Designing a minibinder against a RelE/ParE family toxin

The target is a type II toxin-antitoxin system RelE/ParE family toxin.

Target sequence: MEFTVEYYETVAGRCPVREFLDALLASDPDDCAAIFAGLAKLRSRQAHREPLAKALGGGLFELRHVGKLNTRVLWFFMKGRRIVAVHGIRNKGQAIAPRDITTARERMHDWQERMT

Starting binder sequence: DMLDKIVKNLKDIAKFDSNQFSAIFDDDGNIYLIDVKVKGDTRIIDVEKPDESVVSVTVKKSDLKDDEKIYKIAKELEKKIKQ

In silico complex, binder last:
């Protein structure tokens, strides 16, 4: 069975990952296309391995694409074979900053609470 | 190995203590799905195999706070997976 891919939305209805991807499309369209292709691949169980599914602990995962810069989307599994993208990161660093991890975990918790 | 990966996920389940937890682990190129279902003090831990069949163990929340019991639970799951 396939998984579905959805995006976290704030209570106000903003979609931070969509906003991130829109900015990436404007600046680096090839990297944006690669991220969309990666997210689409997550629908398949066979793709749930690095670089699309690196475990960060606590149920949080990283999708990573190396293009002009390292581009990362943090995501988690939701019940019902759902994959929820929560945070986009575009940087030149080798490690995910603690603030980005905190943001992703807060959004994961927020979504799990509201979708219970 | 498979046992170590199951143990790591059980420790995550215990540490984060979410009403809902889902993850994956890879063993020899095969992808397994691990989920927890919370029913009061009870935790039902499911592992879905590559063929989509499911094995389960039922434990108490307190069992997941004990590293020796986590290891025993992981061994039980591994045994069921390999049957």
């Amino acid at each position: 069975m396939e998984f579905t891919v959805e995006y976290y939305e704030t209570v106000a209805g903003r979609c931070p990952v969509r906003e991130f991807l829109d900015a990436l499309l404007a600046s680096d369209p090839d990297d944006c296309a690669a991220i969309f292709a990666g997210l689409a691949k997550l629908r398949s169980r066979q793709a749930h391995r690095e670089p699309l599914a690196k475990a960060l602990g606590g149920g949080l995962f990283e999708l990573r694409h190396v293009g002009k810069l390292n581009t990362r989307v943090l995501w988690f599994f939701m019940k019902g074979r759902r994959i929820v993208a929560v945070h986009g990161i575009r940087n030149k660093g080798q490690a995910i900053a603690p603030r980005d991890i905190t943001t992703a975990r807060e959004r994961m918790h927020d979504w799990q609470e509201r979708m219970t | 190995d498979m046992l170590d990966k199951i143990v790591k996920n059980l420790k995550d389940i215990a540490k984060f203590d979410s009403n809902q937890f889902s993850a994956i682990f890879d063993d020899d190129g095969n992808i397994y799905l691990i989920d927890v279902k919370v029913k009061g003090d009870t935790r039902i831990i499911d592992v879905e195999k590559p063929d989509e069949s499911v094995v389960s163990v039922t434990v108490k929340k307190s069992d997941l706070k004990d590293d020796e019991k986590i290891y025993k639970i992981a061994k039980e799951l591994e045994k069921k997976i390999k049957q």

Every structure and binding outcome here is computed, not measured.

1. The first candidate swaps binder Phe16 to Tyr and Glu48 to Gln. Phe16, in a loop, rests against target Gly57, Gly58 and Arg105, while Glu48, on strand 3, forms salt bridges with target Arg45 and Arg81. By the model's reckoning, this variant binds more weakly than the starting design, which is retained. No reliable bound structure emerges. Losing the negative charge beside the arginines is a plausible cause, but the added hydroxyl at position 16 could also matter.

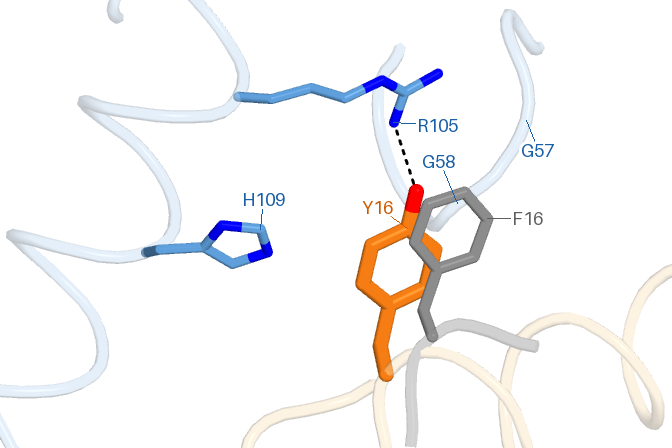
Binder Phe16 to Tyr, with the old side chain in gray, the new one in orange, and target Gly57, Gly58, Arg105 and His109 in blue. In every panel, a dashed line is a polar contact in that particular model; the text goes by what most predictions agree on, which may be fewer bonds.

2. Binder Asp12 to Glu is paired with Glu48 to Leu. Asp12, on helix 1, touches target Gly57 and hydrogen-bonds to the Gly58 backbone, and binder Glu48 pairs with target Arg45 and Arg81. Relative to the starting design, the swaps weaken the predicted association and are dropped. The model cannot place this binder with confidence. Leucine cannot form salt bridges, and glutamate may overreach the backbone hydrogen bond, so either swap could be responsible.

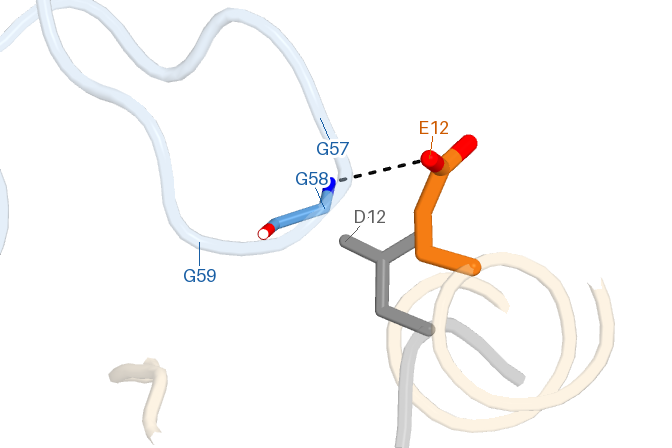
Binder Asp12 to Glu beside target Gly57, Gly58 and Gly59.

3. This candidate swaps binder Ile24 to Leu on strand 1, where isoleucine lies against target His48, Phe61 and Phe77. With this swap, the binder is expected to bind about equally well, so Ile24 stays. Leucine meets the same residues, and binder Ser18 gains a hydrogen bond to target Gln112. The aromatic patch seems to accept either shape of a similarly sized hydrophobic side chain.

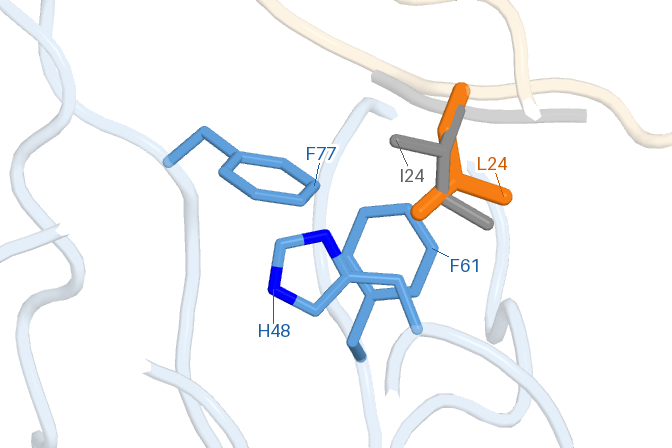
Binder Ile24 to Leu with target His48, Phe61 and Phe77.

4. Binder Gln20 to Glu comes with Gly29 to Tyr. Gln20, on strand 1, only grazes target Met78, Lys79 and Gln112, while Gly29, on strand 2, makes a backbone hydrogen bond to target Arg49. The variant is predicted to associate less readily than the starting design and is set aside. Its bound position is uncertain. Tyrosine may crowd a spot suited to glycine, although the new charge at position 20 cannot be ruled out.

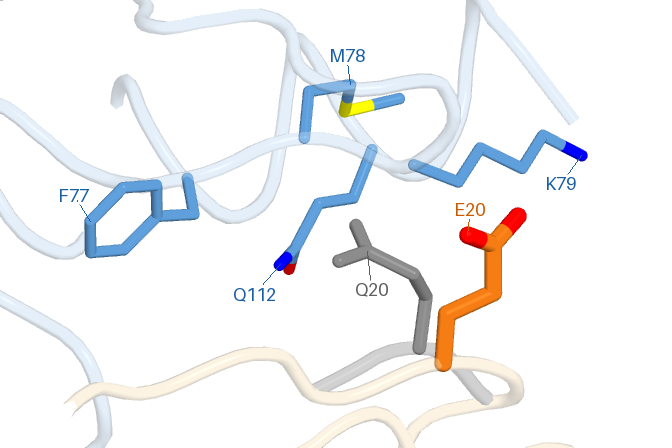
Binder Gln20 to Glu, overlaid on the earlier design's pose, near target Phe77, Met78, Lys79 and Gln112.

5. The next swap is binder Phe21 to His on strand 1, where the phenyl ring covers target Gly58 and Gly59. The model rates this variant about as good a binder as the starting design, which remains in place. The binder shifts, bringing His21 against target Met78 and Gln112. Binder Ala23 and Phe25 gain aromatic neighbors on the target, while binder Phe16, Ser22 and Ile24 give up contacts. The gains and losses may roughly cancel.

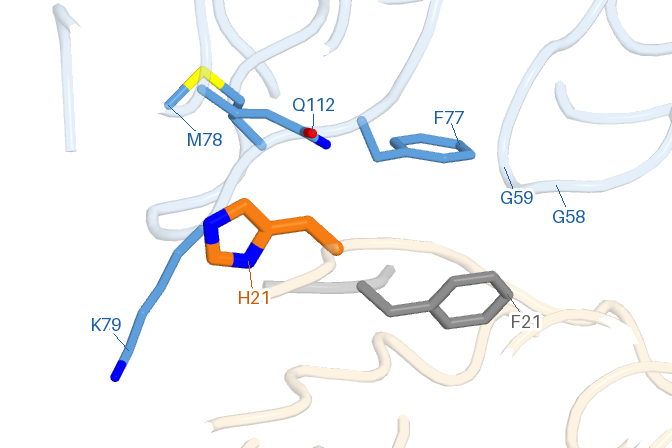
Binder Phe21 to His among target Gly58, Gly59, Met78 and Gln112.

6. Binder Ser22 to Asp changes a strand 1 residue that touches target Phe77. Relative to the starting design, it greatly strengthens the predicted association, and this candidate becomes the best design so far. The binder settles differently, with Asp22 against target Gly59. Binder Phe21 leaves the target glycines for Phe77, Met78 and Lys79, and binder Phe16 parts from target Arg105. Aspartate forms no evident salt bridge, so the benefit may be indirect, arising from a more hydrophobic seat for Phe21.

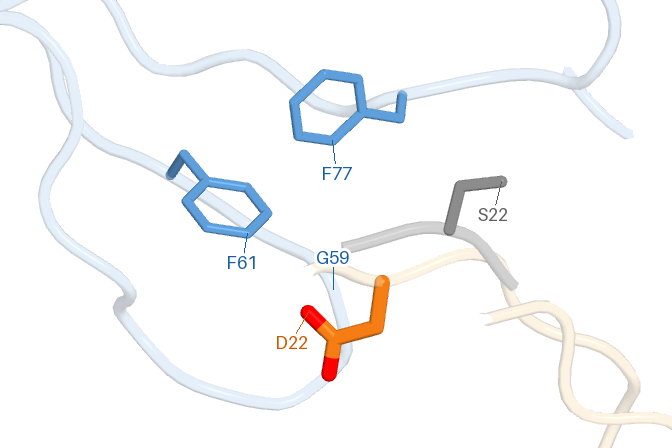
Binder Ser22 to Asp near target Gly59, Phe61 and Phe77.

7. With Asp22 carried forward, this candidate swaps binder Glu48 to Asp. In the current pose, Glu48 forms a salt bridge with target Arg81. If the swap is made, the binder is expected to bind far worse, so glutamate stays. No dependable pose results. Aspartate keeps the charge but is one methylene shorter, which suggests that the acid needs enough reach to meet its partner.

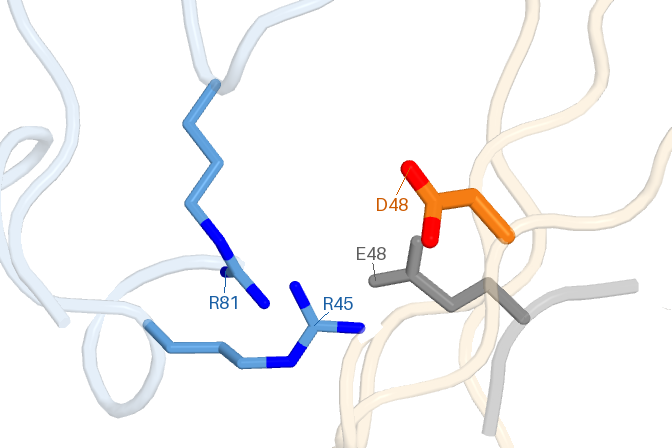
Binder Glu48 to Asp with target Arg45 and Arg81.

8. Binder Gln20 to His is combined with Ile31 to Leu. Gln20 now contacts target Gly58, Gly59 and Met108, while Ile31, on strand 2, sits against target Phe3, Arg45 and His48. The variant is computed to associate far less readily than the best design so far and is discarded. Without a trustworthy pose, contacts cannot explain the loss. Either the rigid histidine ring or the different branching of leucine might fit poorly.

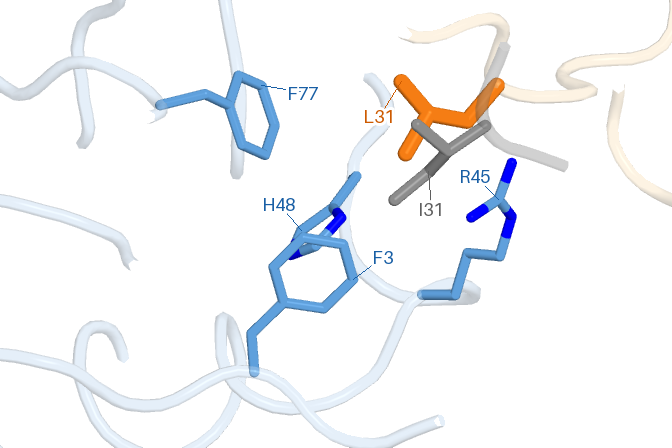
Binder Ile31 to Leu beside target Phe3, Arg45, His48 and Phe77.

9. This candidate swaps binder Asp12 to Asn and Glu48 to Lys. Asp12 still touches target Gly57 and bonds to the Gly58 backbone, and binder Glu48 pairs with target Arg81. By the model's estimate, it is a far weaker binder than the best design so far, and neither swap is kept. Its placement is unresolved. Lysine would probably repel the arginine, though neutralizing position 12 may contribute too.

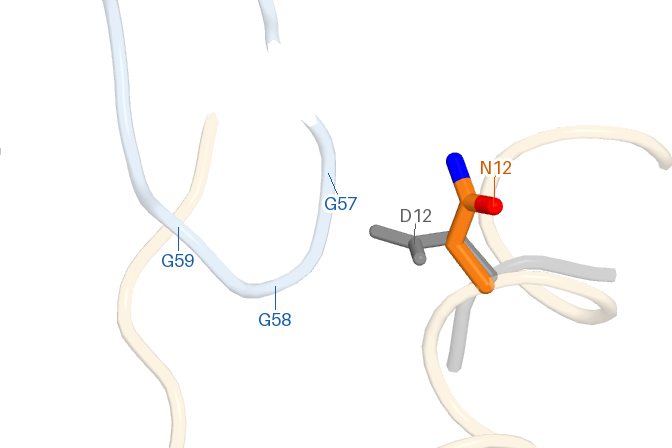
Binder Asp12 to Asn next to target Gly57, Gly58 and Gly59.

10. Binder Asp12 to His accompanies Ile31 to Thr. The aspartate engages target Gly57 and Gly58, and the isoleucine meets target Phe3, Arg45 and His48. Relative to the best design so far, the pair sharply weakens the modelled association and is rejected. There is no firm structure to inspect. Histidine may disrupt the hydrogen bond to the glycine loop, or threonine may be too short to reach its neighbors.

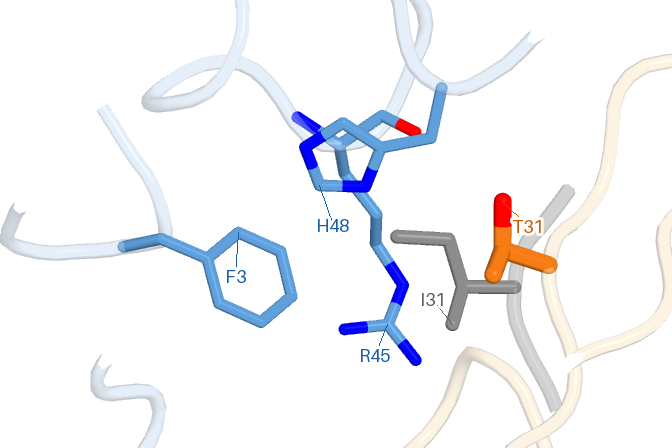
Binder Ile31 to Thr, overlaid on the earlier design's pose, with target Phe3, Arg45 and His48.

11. Binder Phe21 to Ile replaces the ring lying against target Phe77, Met78 and Lys79. With this swap, the binder is predicted to bind better, and it becomes the best design so far. Isoleucine keeps the same partners. Binder Gln20 gains a hydrogen bond to target Gln112, and binder Asp35 forms a salt bridge with target Lys79, although binder Lys37 also approaches that positive charge. A compact, beta-branched residue suits a strand and may let these polar groups meet.

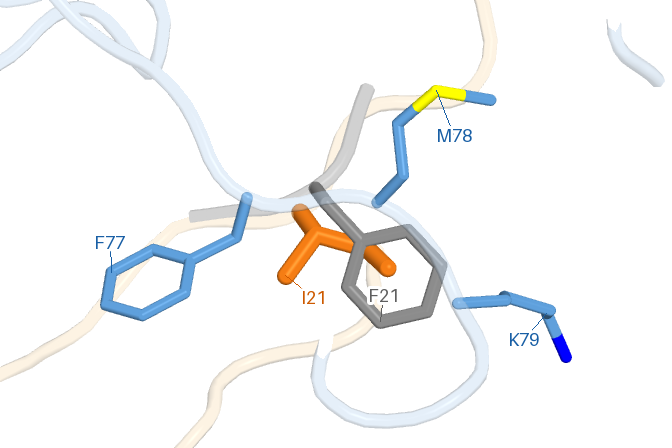
Binder Phe21 to Ile against target Phe77, Met78 and Lys79.

12. From the design carrying Ile21 and Asp22, the next swap is binder Ile21 to Pro, at the contact with target Phe77, Met78 and Lys79. The variant is predicted to associate far less readily than the best design so far, so isoleucine stays. Proline touches the same residues, but binder Gln20 leaves target Gly58 and Gly59 for the Phe77 backbone, and binder Asp12 loses target Gly57. Binder Phe16 gains target Gly57 and Arg105. Proline restricts the backbone and lacks an amide hydrogen, so it probably distorts strand 1.

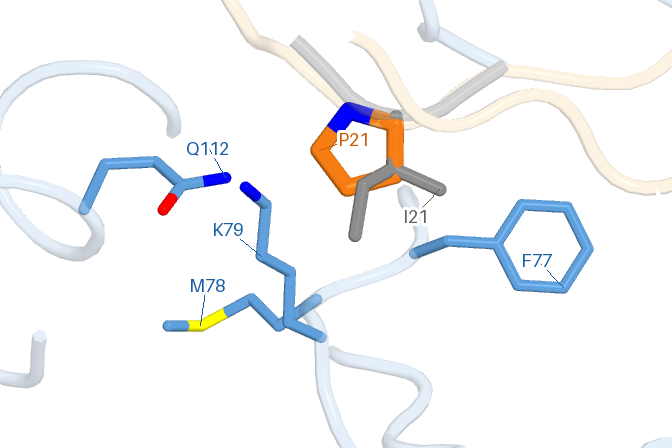
Binder Ile21 to Pro with target Phe77, Met78, Lys79 and Gln112.

13. Binder Gln20 to His is paired with Ile21 to Val. The glutamine touches target Gly58 and Gly59 and hydrogen-bonds to Gln112, while the isoleucine spans target Phe77, Met78 and Lys79. The model judges this a far weaker binder than the best design so far, and it is dropped. Of those target partners, histidine keeps only Gly58, and valine loses Lys79. Binder Ile31 and Glu48 also lose polar links to target Arg45, though binder Phe16 again gains contacts. Both candidates containing His20 fare badly, but neither isolates it, and the shorter valine may share the blame.

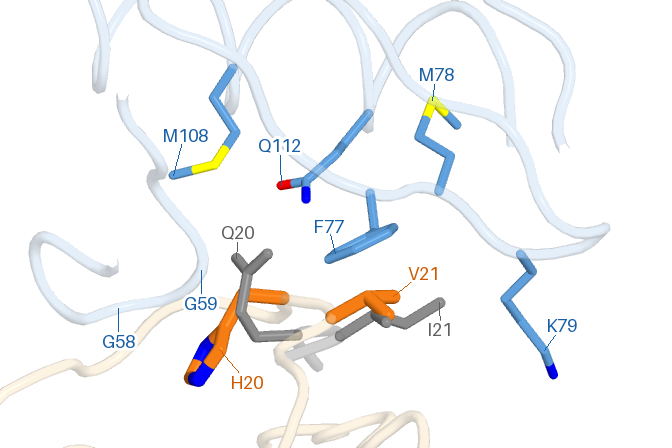
Binder Gln20 to His and Ile21 to Val near target Gly58, Gly59, Phe77, Met78, Lys79 and Gln112.

14. This candidate swaps binder Phe16 to Val and Glu52 to Gly. Phe16 leans on target Gly58, and Glu52, on strand 4, hydrogen-bonds to the backbone of target Met1. Compared with the best design so far, the swaps greatly weaken the computed association and are not kept. The model finds no convincing arrangement. Valine offers less surface to the glycine loop, while glycine removes an acid and may loosen its strand, but these effects cannot be separated.

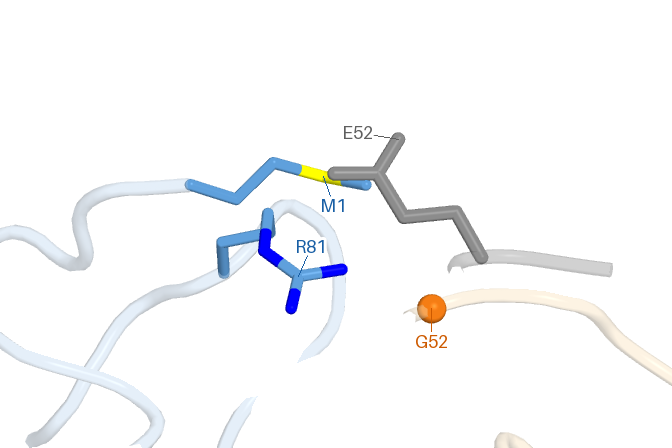
Binder Glu52 to Gly beside target Met1 and Arg81.

15. Binder Ala23 to Gln alters a strand 1 residue that contacts target Phe61 and Phe77. If this swap is made, the binder is expected to bind far worse than the best design so far, so alanine stays. The new contacts cannot be assigned reliably. A methyl group probably fits against these aromatic rings where a longer, polar side chain does not.

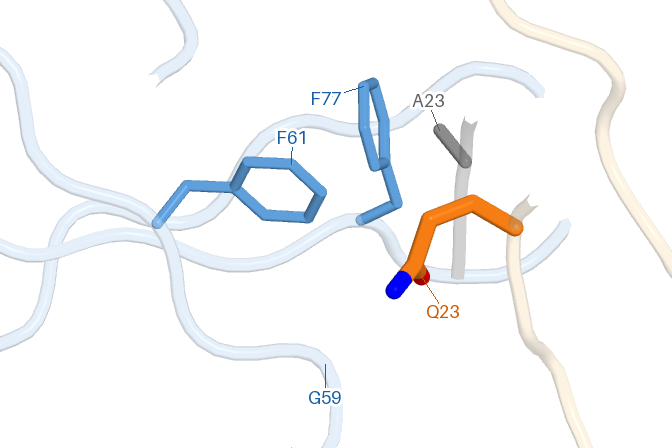
Binder Ala23 to Gln with target Gly59, Phe61 and Phe77.

16. Binder Ile31 to Gln comes with Glu68 to Ser. Ile31 contacts target Phe3, Arg45 and Phe77 and makes a backbone hydrogen bond to that arginine, while Glu68, on helix 3, has no lasting target contact. The variant is predicted to associate far more readily than the best design so far, and both swaps are kept. Gln31 lies against target Arg45 and hydrogen-bonds to it and His48, whereas Ser68 still has no steady partner. Binder Phe16 gains target Gly57 and Arg105, and the backbone of binder Asn19 replaces Gln20 in bonding to target Gln112. A long amide plausibly suits the polar groups facing position 31, but no candidate separates its effect from that of Ser68.

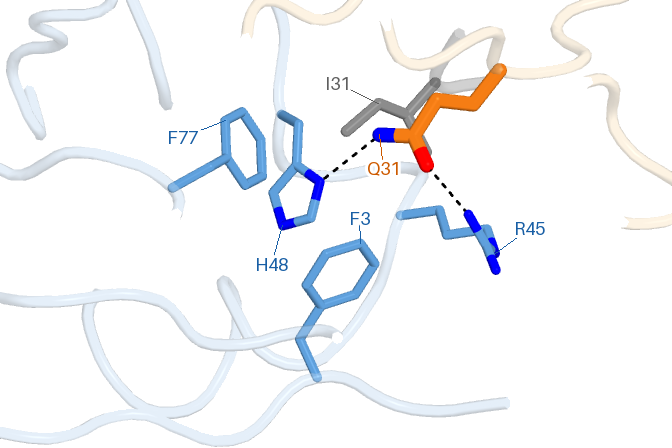
Binder Ile31 to Gln among target Phe3, Arg45, His48 and Phe77.

Candidate 16 is the best design overall and is predicted to bind far better than the start. It carries Phe21 to Ile, Ser22 to Asp, Ile31 to Gln and Glu68 to Ser.

Final binder sequence: DMLDKIVKNLKDIAKFDSNQIDAIFDDDGNQYLIDVKVKGDTRIIDVEKPDESVVSVTVKKSDLKDDSKIYKIAKELEKKIKQ

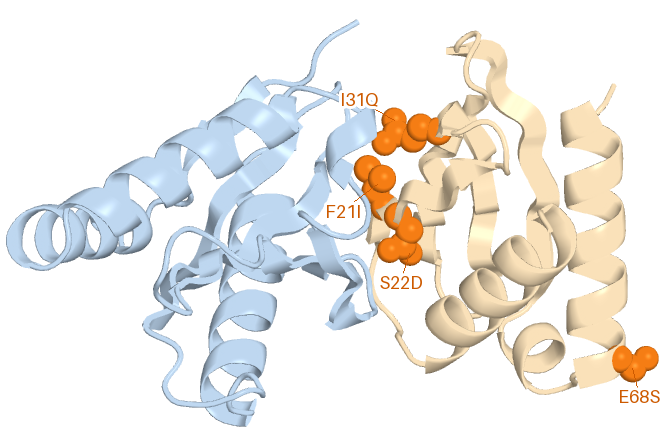
The whole final complex, with the target in pale blue, the binder in pale orange and side chains that differ from the start as orange spheres.

The predictions favor a binder whose first strand fits closely around target Phe77. They prefer isoleucine at binder position 21, against target Phe77, Met78 and Lys79, and a small alanine at 23. Aspartate at 22 appears to help by repositioning the binder. Along the target's Gly57 and Gly58 loop, the favored design retains binder Asp12, Phe16 and Gln20, although these are tested only in paired swaps.

Polar contacts carry much of the remaining interface. Binder Gln31, favored together with Ser68, hydrogen-bonds to target Arg45 and His48, which binder Phe25 also touches. Binder Glu48 and Glu52 pair with target Arg81, and binder Asp35 with target Lys79. Position 48 appears to need both the charge and the length of glutamate. The predictions argue against a shorter acid there, proline at 21 and glutamine at 23, and more tentatively against a neutral or positive residue at 48, histidine at 20 and tyrosine at 29.